The target is an AbrB/MazE/SpoVT family DNA-binding domain-containing protein from a Saprospiraceae bacterium.

Target sequence: MKLRTNKNSLRLRLSQKEVASFQQYGSIEECVNFSDQNSDCLRYSLIQADHEQISVTFINNHIRVYVPLAIASKWFADDQIGFDARILLKGEDYLYVLVEKDYQCLVDRPNEDESNNFPNPNAAKC

Starting nanobody, numbered sequentially along the chain: EVQLVESGGGVVQPGGSLRLSCVASRINFRLRIMAWYRQTPGNQRDWLATINTRGLTGYADSVKGRFTVSRDNAKNTVYLQMNSLRPEDTALYYCRDMIKRYWGQGTLVTVSS

Modelled complex:
Amino acid sequence: MKLRTNKNSLRLRLSQKEVASFQQYGSIEECVNFSDQNSDCLRYSLIQADHEQISVTFINNHIRVYVPLAIASKWFADDQIGFDARILLKGEDYLYVLVEKDYQCLVDRPNEDESNNFPNPNAAKC
Amino acid sequence: EVQLVESGGGVVQPGGSLRLSCVASRINFRLRIMAWYRQTPGNQRDWLATINTRGLTGYADSVKGRFTVSRDNAKNTVYLQMNSLRPEDTALYYCRDMIKRYWGQGTLVTVSS
């Protein structure tokens, strides 16, 4: 599961196997170790939840993205690439959250393993 | 090949209750996410409820507090308990295996006085 951030945003990209695992088990999690100390681990998870809206928590170095079952179900059932939300903060500030399927690209990406990405429905473009 | 068979539909008075069943065959049912939808003539199928592999449930606002989804993995069956039925609940009700994107044939529920 790929984590990307740009400004005040979170982007999660899931391979075909990772989407299947998320669908089957209700959650998927990655851990990035920064040192040999257990406290120096960043965890990030995508979690199916009984919520009305997409929400995010960051507690104890753990990013949790909660996805309502309605949104997850539609995403599993449709050819939908992804879904997003704007999580309101103070004033006019927000956290932008994007979750999407990681499609295989016809253009070579020598620094990425695309073997488990979804088949590109727009195969002429990447 | 997955087959989904809905049953338990019928005619009921407003305020009444029905229990729908959906029996799945030729799948590892305990590993599947199951959902209920309904459709009125001329409209898209509306999502109602989902139950994941761990038994976590979610509901559309229109049915929350009145409908309950449950599953029996030993019987390969998902249920929709419908209470406090209203005339606007009249529809063809479908179950769905969310992994295979397969639909059942539906069961008709009519709520009328």
């Amino acid at each position: 599961m790929k984590l990307r951030t740009n400004k005040n945003s979170l982007r999660l990209r899931l391979s075909q196997k990772e989407v299947a695992s998320f669908q089957q088990y209700g959650s998927i999690e990655e851990c990035v170790n920064f040192s040999d100390q257990n406290s120096d681990c960043l965890r990030y998870s995508l979690i199916q939840a009984d919520h009305e809206q997409i929400s995010v928590t960051f507690i104890n170095n753990h990013i949790r993205v909660y996805v309502p079952l309605a949104i997850a179900s539609k995403w599993f059932a449709d050819d939908q690439i992804g879904f997003d939300a704007r999580i309101l903060l103070k004033g006019e500030d927000y956290l932008y959250v994007l979750v999407e399927k990681d499609y295989q690209c016809l253009v070579d990406r020598p620094n990425e393993d695309e073997s488990n990405n979804f088949p590109n429905p727009n195969a002429a473009k990447c | 090949e997955v087959q989904l068979v809905e049953s338990g539909g019928g005619v009921v008075q407003p305020g009444g209750s029905l229990r729908l069943s959906c029996v799945a065959s030729r799948i590892n049912f305990r590993l599947r996410i199951m959902a209920w939808y309904r459709q009125t003539p001329g409209n898209q199928r509306d999502w109602l409820a989902t139950i994941n592999t761990r038994g976590l449930t979610g509901y559309a606002d229109s049915v929350k507090g009145r409908f309950t989804v449950s599953r029996d993995n030993a019987k390969n069956t998902v249920y929709l308990q419908m209470n406090s039925l209203r005339p606007e609940d009249t529809a063809l009700y479908y179950c769905r295996d969310m992994i295979k994107r397969y639909w059942g044939q539906g069961t008709l529920v009519t709520v009328s006085s």

Every structure and binding outcome here is a computer prediction, and none has been measured.

The first mutant changes the binder's methionine 98 to leucine, in CDR3, where the methionine packs on the target's helical Ser73. The modelled interaction gets much stronger, and this becomes the running best. Leucine keeps that contact and the binder's framework Trp47 joins it, while the binder's Lys64 and Asp61 lose their attraction and repulsion, respectively, with the target's Glu52. A branched, less flexible side chain may fit this helix more snugly.

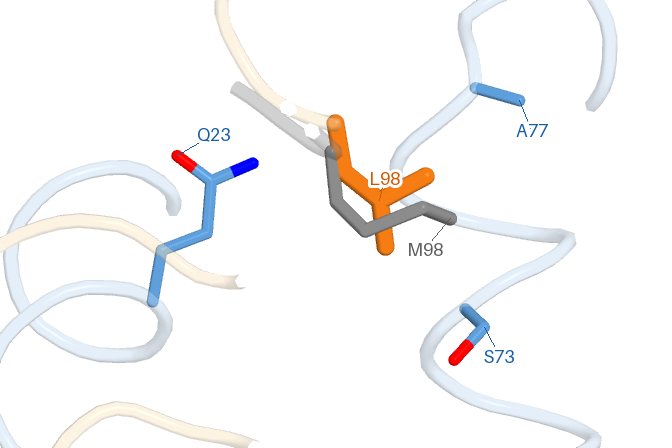
Methionine 98 (old side chain, gray) to leucine (new, orange), with the target's Gln23, Ser73 and Ala77 in blue. The close-ups each come from a single predicted structure, whose polar contacts are dashed; a bond that most other predictions lack is treated as absent in the text.

Next come two CDR2 changes, threonine 50 to valine and threonine 57 to leucine. Thr50 hydrogen-bonds to the target's Ser73 and rests on Leu69, while Thr57 only grazes the target's Asp50 and Leu69. The modelled interaction is much weaker. Val50 packs without the hydrogen bond, Leu57 stays peripheral, and the binder's Trp47 and Leu56 lose contacts. The loop may have shifted, but this mutant cannot tell us which change is responsible.

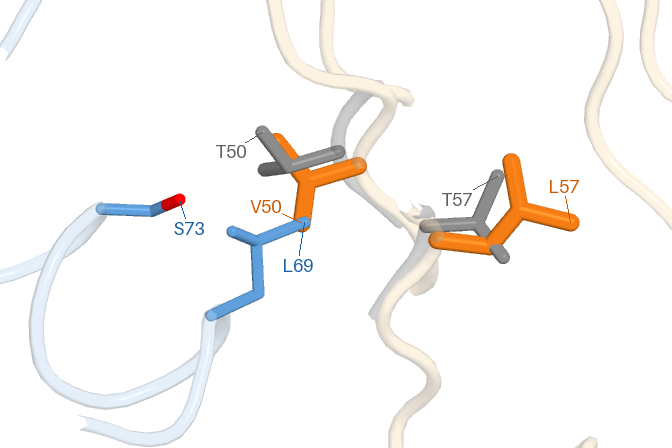
Threonine 50 to valine and threonine 57 to leucine, with the target's Leu69 and Ser73.

Leucine 56 to serine, in CDR2, is paired with arginine 101 to glutamate, in CDR3. The leucine lies against the target's Gln48, Ala49 and Asp50, and the arginine brushes its Ala77, Asp78 and Asp79. Predicted binding falls sharply, and the model cannot place the binder reliably. Lost packing, an acid brought near two aspartates, or both could explain it.

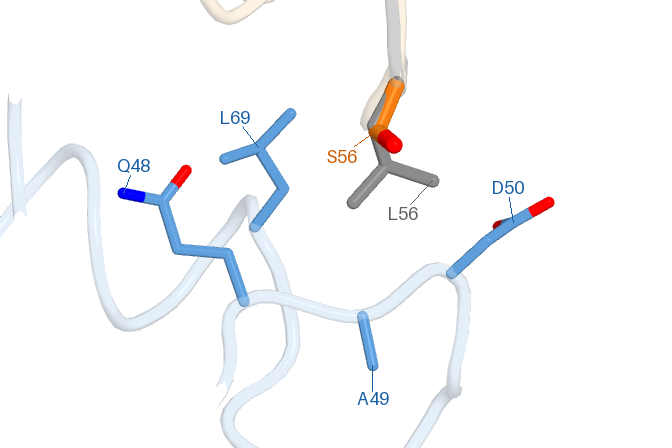
Leucine 56 to serine, laid onto the earlier pose, with the target's Gln48, Ala49, Asp50 and Leu69.

In CDR1, we change isoleucine 33 to alanine, replacing a residue that sits against the target's Gln23 and Phe76. The modelled interaction weakens greatly, with no dependable binding arrangement. A lone methyl group probably cannot reach the phenylalanine and leaves a gap.

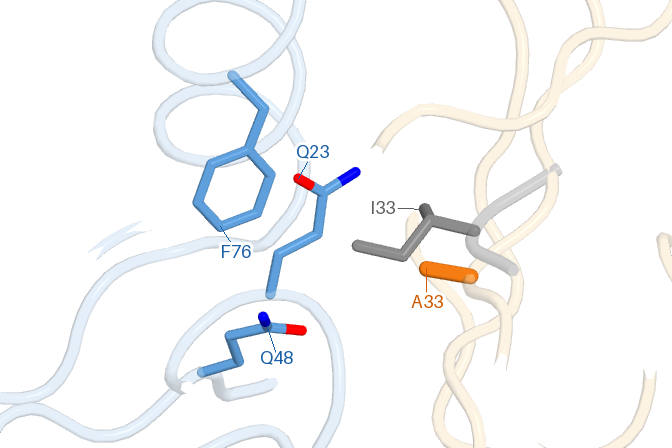
Isoleucine 33 to alanine, with the target's Gln23, Gln48 and Phe76.

Changing leucine 98 to glycine removes the side chain resting on the target's Ser73. The result is a much weaker modelled interaction. Glycine makes a backbone hydrogen bond with the target's Ala77, but the binder's Trp47 loses its contact with Ser73. The new bond apparently cannot repay the lost packing and added flexibility.

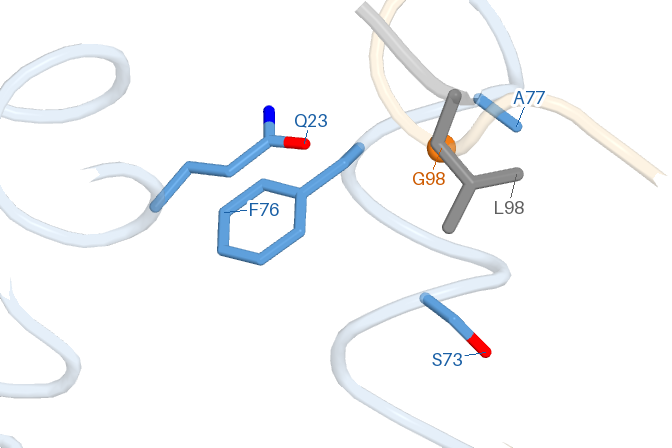
Leucine 98 to glycine, with the target's Gln23, Ser73, Phe76 and Ala77.

The next mutant takes glycine 58 to glutamate, at a CDR2 position just within reach of the target's Leu69. Here the modelled interaction gets far weaker, and the binder's placement becomes uncertain. A carboxylate pressed against this nonpolar surface would probably lose its surrounding water without gaining a partner.

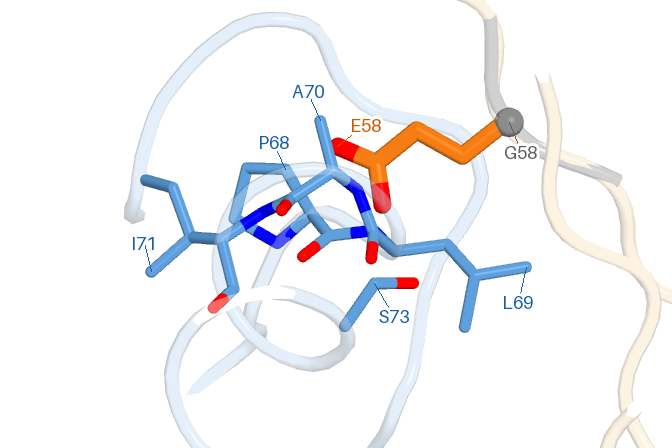
Glycine 58 to glutamate, laid onto the earlier pose, with the target's Pro68, Leu69, Ala70 and Ser73.

Now we change leucine 56 to phenylalanine, at the contact with the target's Gln48, Ala49 and Asp50. Predicted binding is much weaker, and no convincing complex forms. Both residues are hydrophobic, so the likely problem is the shape of the rigid ring.

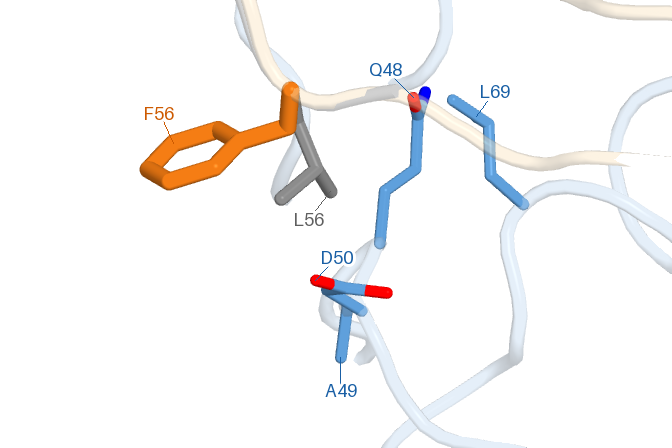
Leucine 56 to phenylalanine, laid onto the earlier pose, with the target's Gln48, Ala49, Asp50 and Leu69.

Leucine 56 to tryptophan places a larger ring against the same three target residues. Again the modelled interaction weakens sharply and the docking is unreliable. Together, the two aromatic mutants suggest a space that fits leucine and little more.

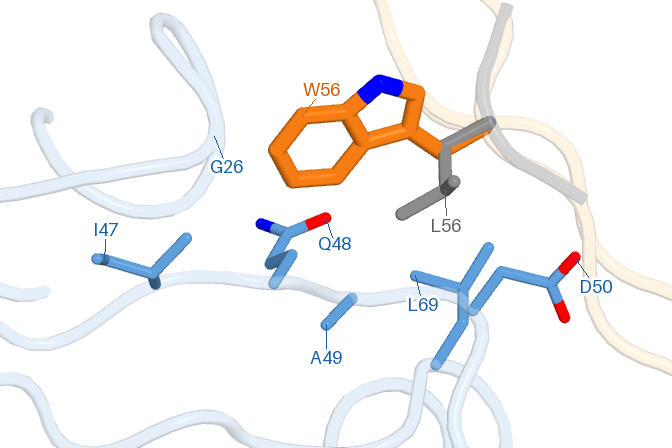
Leucine 56 to tryptophan, laid onto the earlier pose, with the target's Ile47, Gln48, Ala49, Asp50 and Leu69.

Arginine 101 to glutamate now appears alone, replacing the light contact with the target's Ala77, Asp78 and Asp79. The modelled interaction is far weaker, with no trustworthy placement. Repulsion from the aspartates is the likely cause, since charge acts even without close packing. This change could account for the earlier double mutant, so the effect of serine 56 remains unknown.

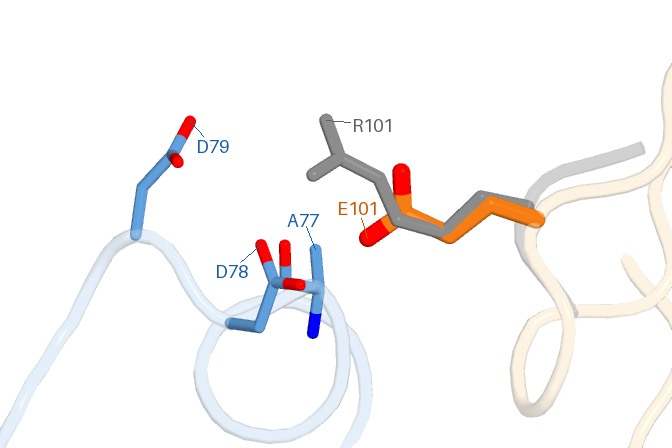
Arginine 101 to glutamate, laid onto the earlier pose, with the target's Ala77, Asp78 and Asp79.

Two CDR1 changes follow, arginine 32 to tyrosine and isoleucine 33 to methionine. Arg32 has no lasting contact with the target, while Ile33 meets its Gln23 and Phe76. The modelled interaction gets stronger, and both changes enter the running best. Tyr32 also stays off the target, but Met33 keeps both contacts and adds the target's Gln48, which the binder's Leu56 releases. The binder's Arg96 engages the target's Ala77, and the Lys64 salt bridge to the target's Glu52 returns. Methionine's reach may help, although tyrosine could contribute by shaping the loop.

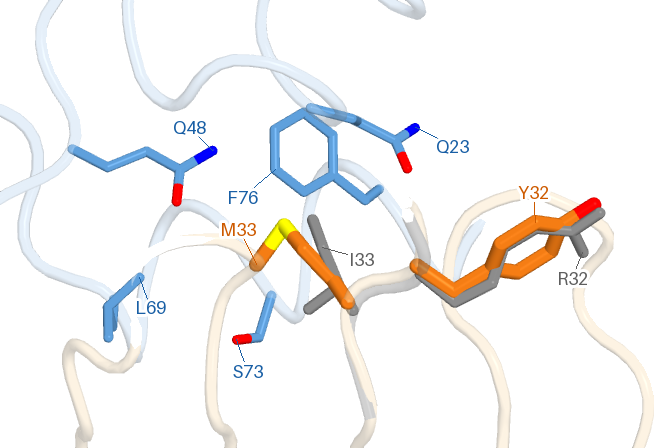
Isoleucine 33 to methionine and arginine 32 to tyrosine, with the target's Gln23, Gln48 and Phe76.

Also in CDR1, we change leucine 31 to arginine, where leucine leans on the target's Gln24. The modelled interaction is essentially unchanged, and leucine stays. Arginine only skims Gln24, suggesting that this packing contributes little.

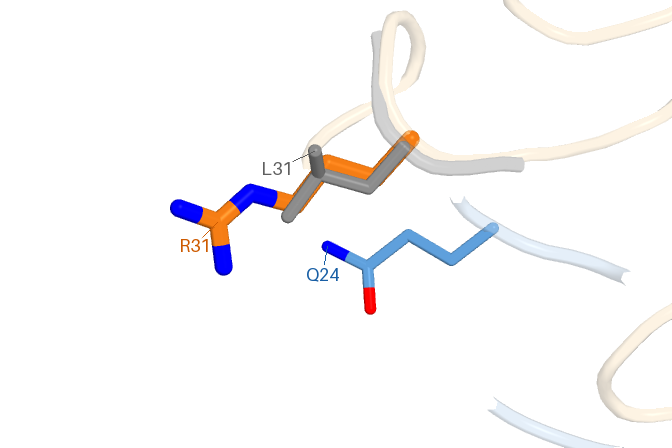
Leucine 31 to arginine, with the target's Gln24.

Isoleucine 99 to tyrosine alters a CDR3 residue that packs on the target's Gln23. This strengthens the modelled interaction and gives a new running best. Tyrosine covers the target's Ala20 as well as Gln23, and its backbone hydrogen-bonds to Gln23. The binder's Arg101 also settles against the target's Asp78. The broad ring probably covers more of the helix surface.

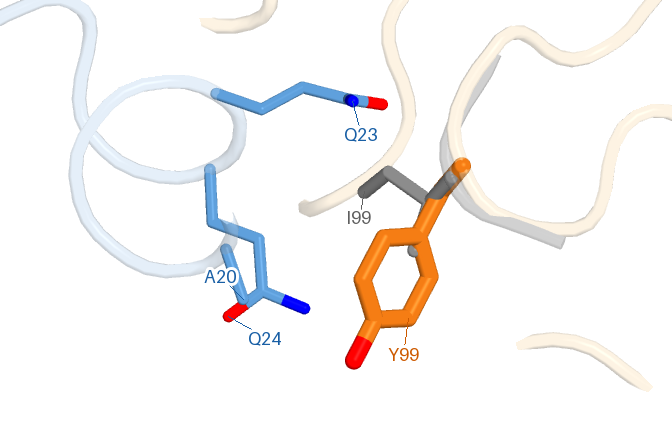
Isoleucine 99 to tyrosine, with the target's Ala20, Gln23 and Gln24.

Back in CDR2, the change is threonine 57 to proline, at a position in faint contact with the target's Asp50 and Leu69. A much weaker modelled interaction follows, without a well-defined complex. So little contact cannot explain this. Proline restricts the backbone and lacks an amide hydrogen, so it may distort the segment carrying the binder's Leu56.

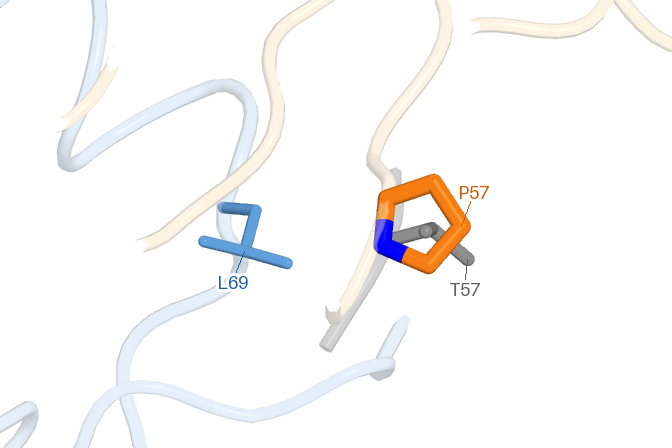
Threonine 57 to proline, laid onto the earlier pose, with the target's Leu69.

Glycine 58 to valine adds a side chain where the binder hardly meets the target's Leu69. Predicted binding stays about level, so glycine is kept. Valine packs on the target's Leu69 and Ala70, but the binder's Trp47 loses Ala70 and its Met33 loses the target's Gln48. Gains and losses seem to cancel. Since valine is tolerated, glutamate probably suffered from its charge or length.

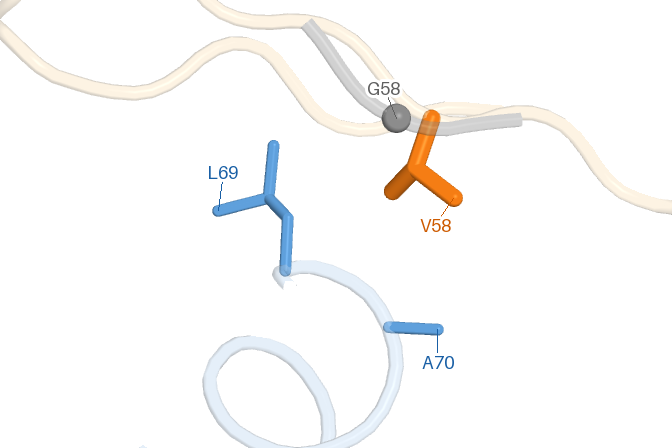
Glycine 58 to valine, with the target's Leu69 and Ala70.

Threonine 50 to valine, now alone, removes the hydroxyl that bonds to the target's Ser73. The modelled interaction holds steady, and the running best keeps threonine. Valine packs on the target's Leu69 and Ser73, while the binder's Trp47 takes up a hydrogen bond to Ser73, perhaps compensating. This points toward leucine 57 as the trouble in the earlier pair, though the binder has changed since then.

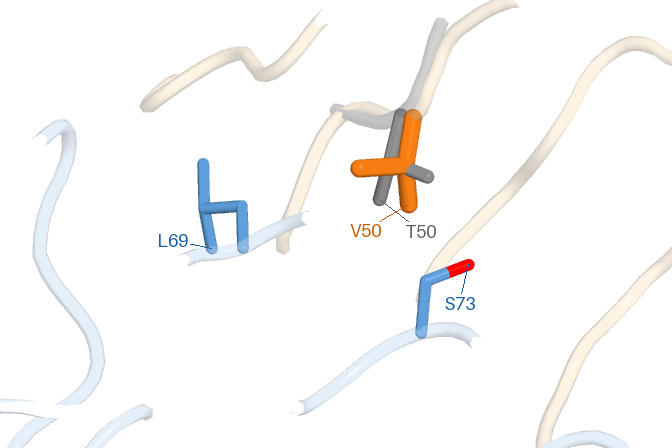
Threonine 50 to valine, with the target's Leu69 and Ser73.

Another mutant combines asparagine 52 to threonine, in CDR2, with tyrosine 99 to arginine. Asn52 hydrogen-bonds to the target's Gln48, and Tyr99 covers its Ala20 and Gln23. The modelled interaction gets much weaker, and the binder's position is uncertain. Threonine may be too short to keep the bond, and arginine may pack less well than the ring, but their effects cannot be separated.

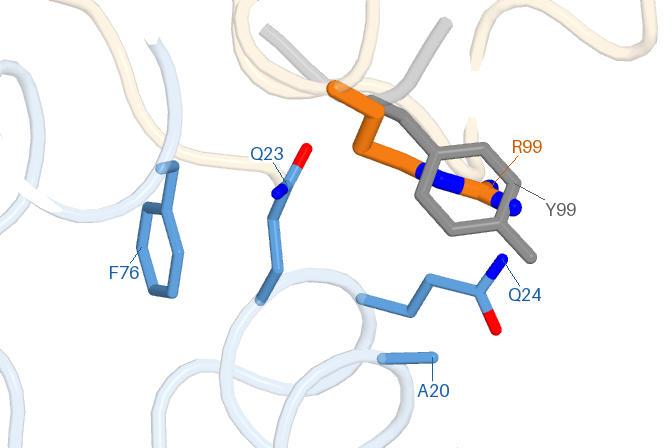
Tyrosine 99 to arginine, laid onto the earlier pose, with the target's Ala20, Gln23, Gln24 and Phe76.

The best design overall carries Tyr32, Met33, Leu98 and Tyr99. Its modelled interaction is much stronger than the starting nanobody's, and its interface is confidently predicted.

Final sequence: EVQLVESGGGVVQPGGSLRLSCVASRINFRLYMMAWYRQTPGNQRDWLATINTRGLTGYADSVKGRFTVSRDNAKNTVYLQMNSLRPEDTALYYCRDLYKRYWGQGTLVTVSS

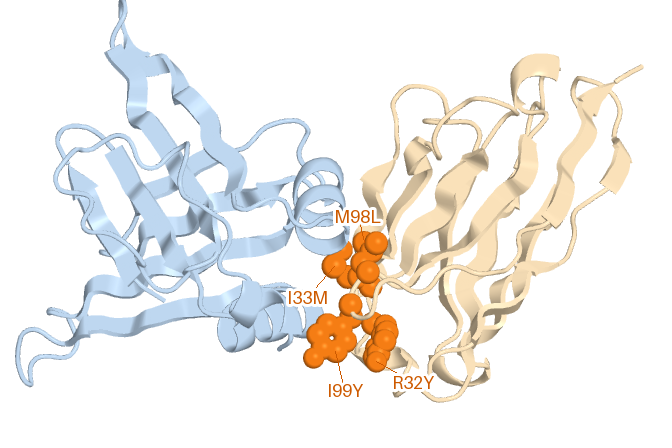
The final complex, with the target pale blue, the binder pale orange and the changed side chains as orange spheres.

For this target, the predictions favor well-fitted nonpolar side chains: leucine at binder position 98 against the target's Ser73 and Ala77, tyrosine at 99 over its Ala20 and Gln23, and a substantial residue at 33, such as methionine alongside Tyr32, reaching its Phe76. They also favor leucine at binder position 56 beside the target's Ala49, Asp50 and Leu69, and arginine at 101 near its Asp78 and Asp79. The binder's Thr57 and Asn52 are safest retained, while position 31 tolerates arginine, and 50 and 58 tolerate valine. For predicted binding, the things to avoid are tiny residues at 33 or 98, aromatic rings at 56, proline at 57, and negative charge at 58 or 101.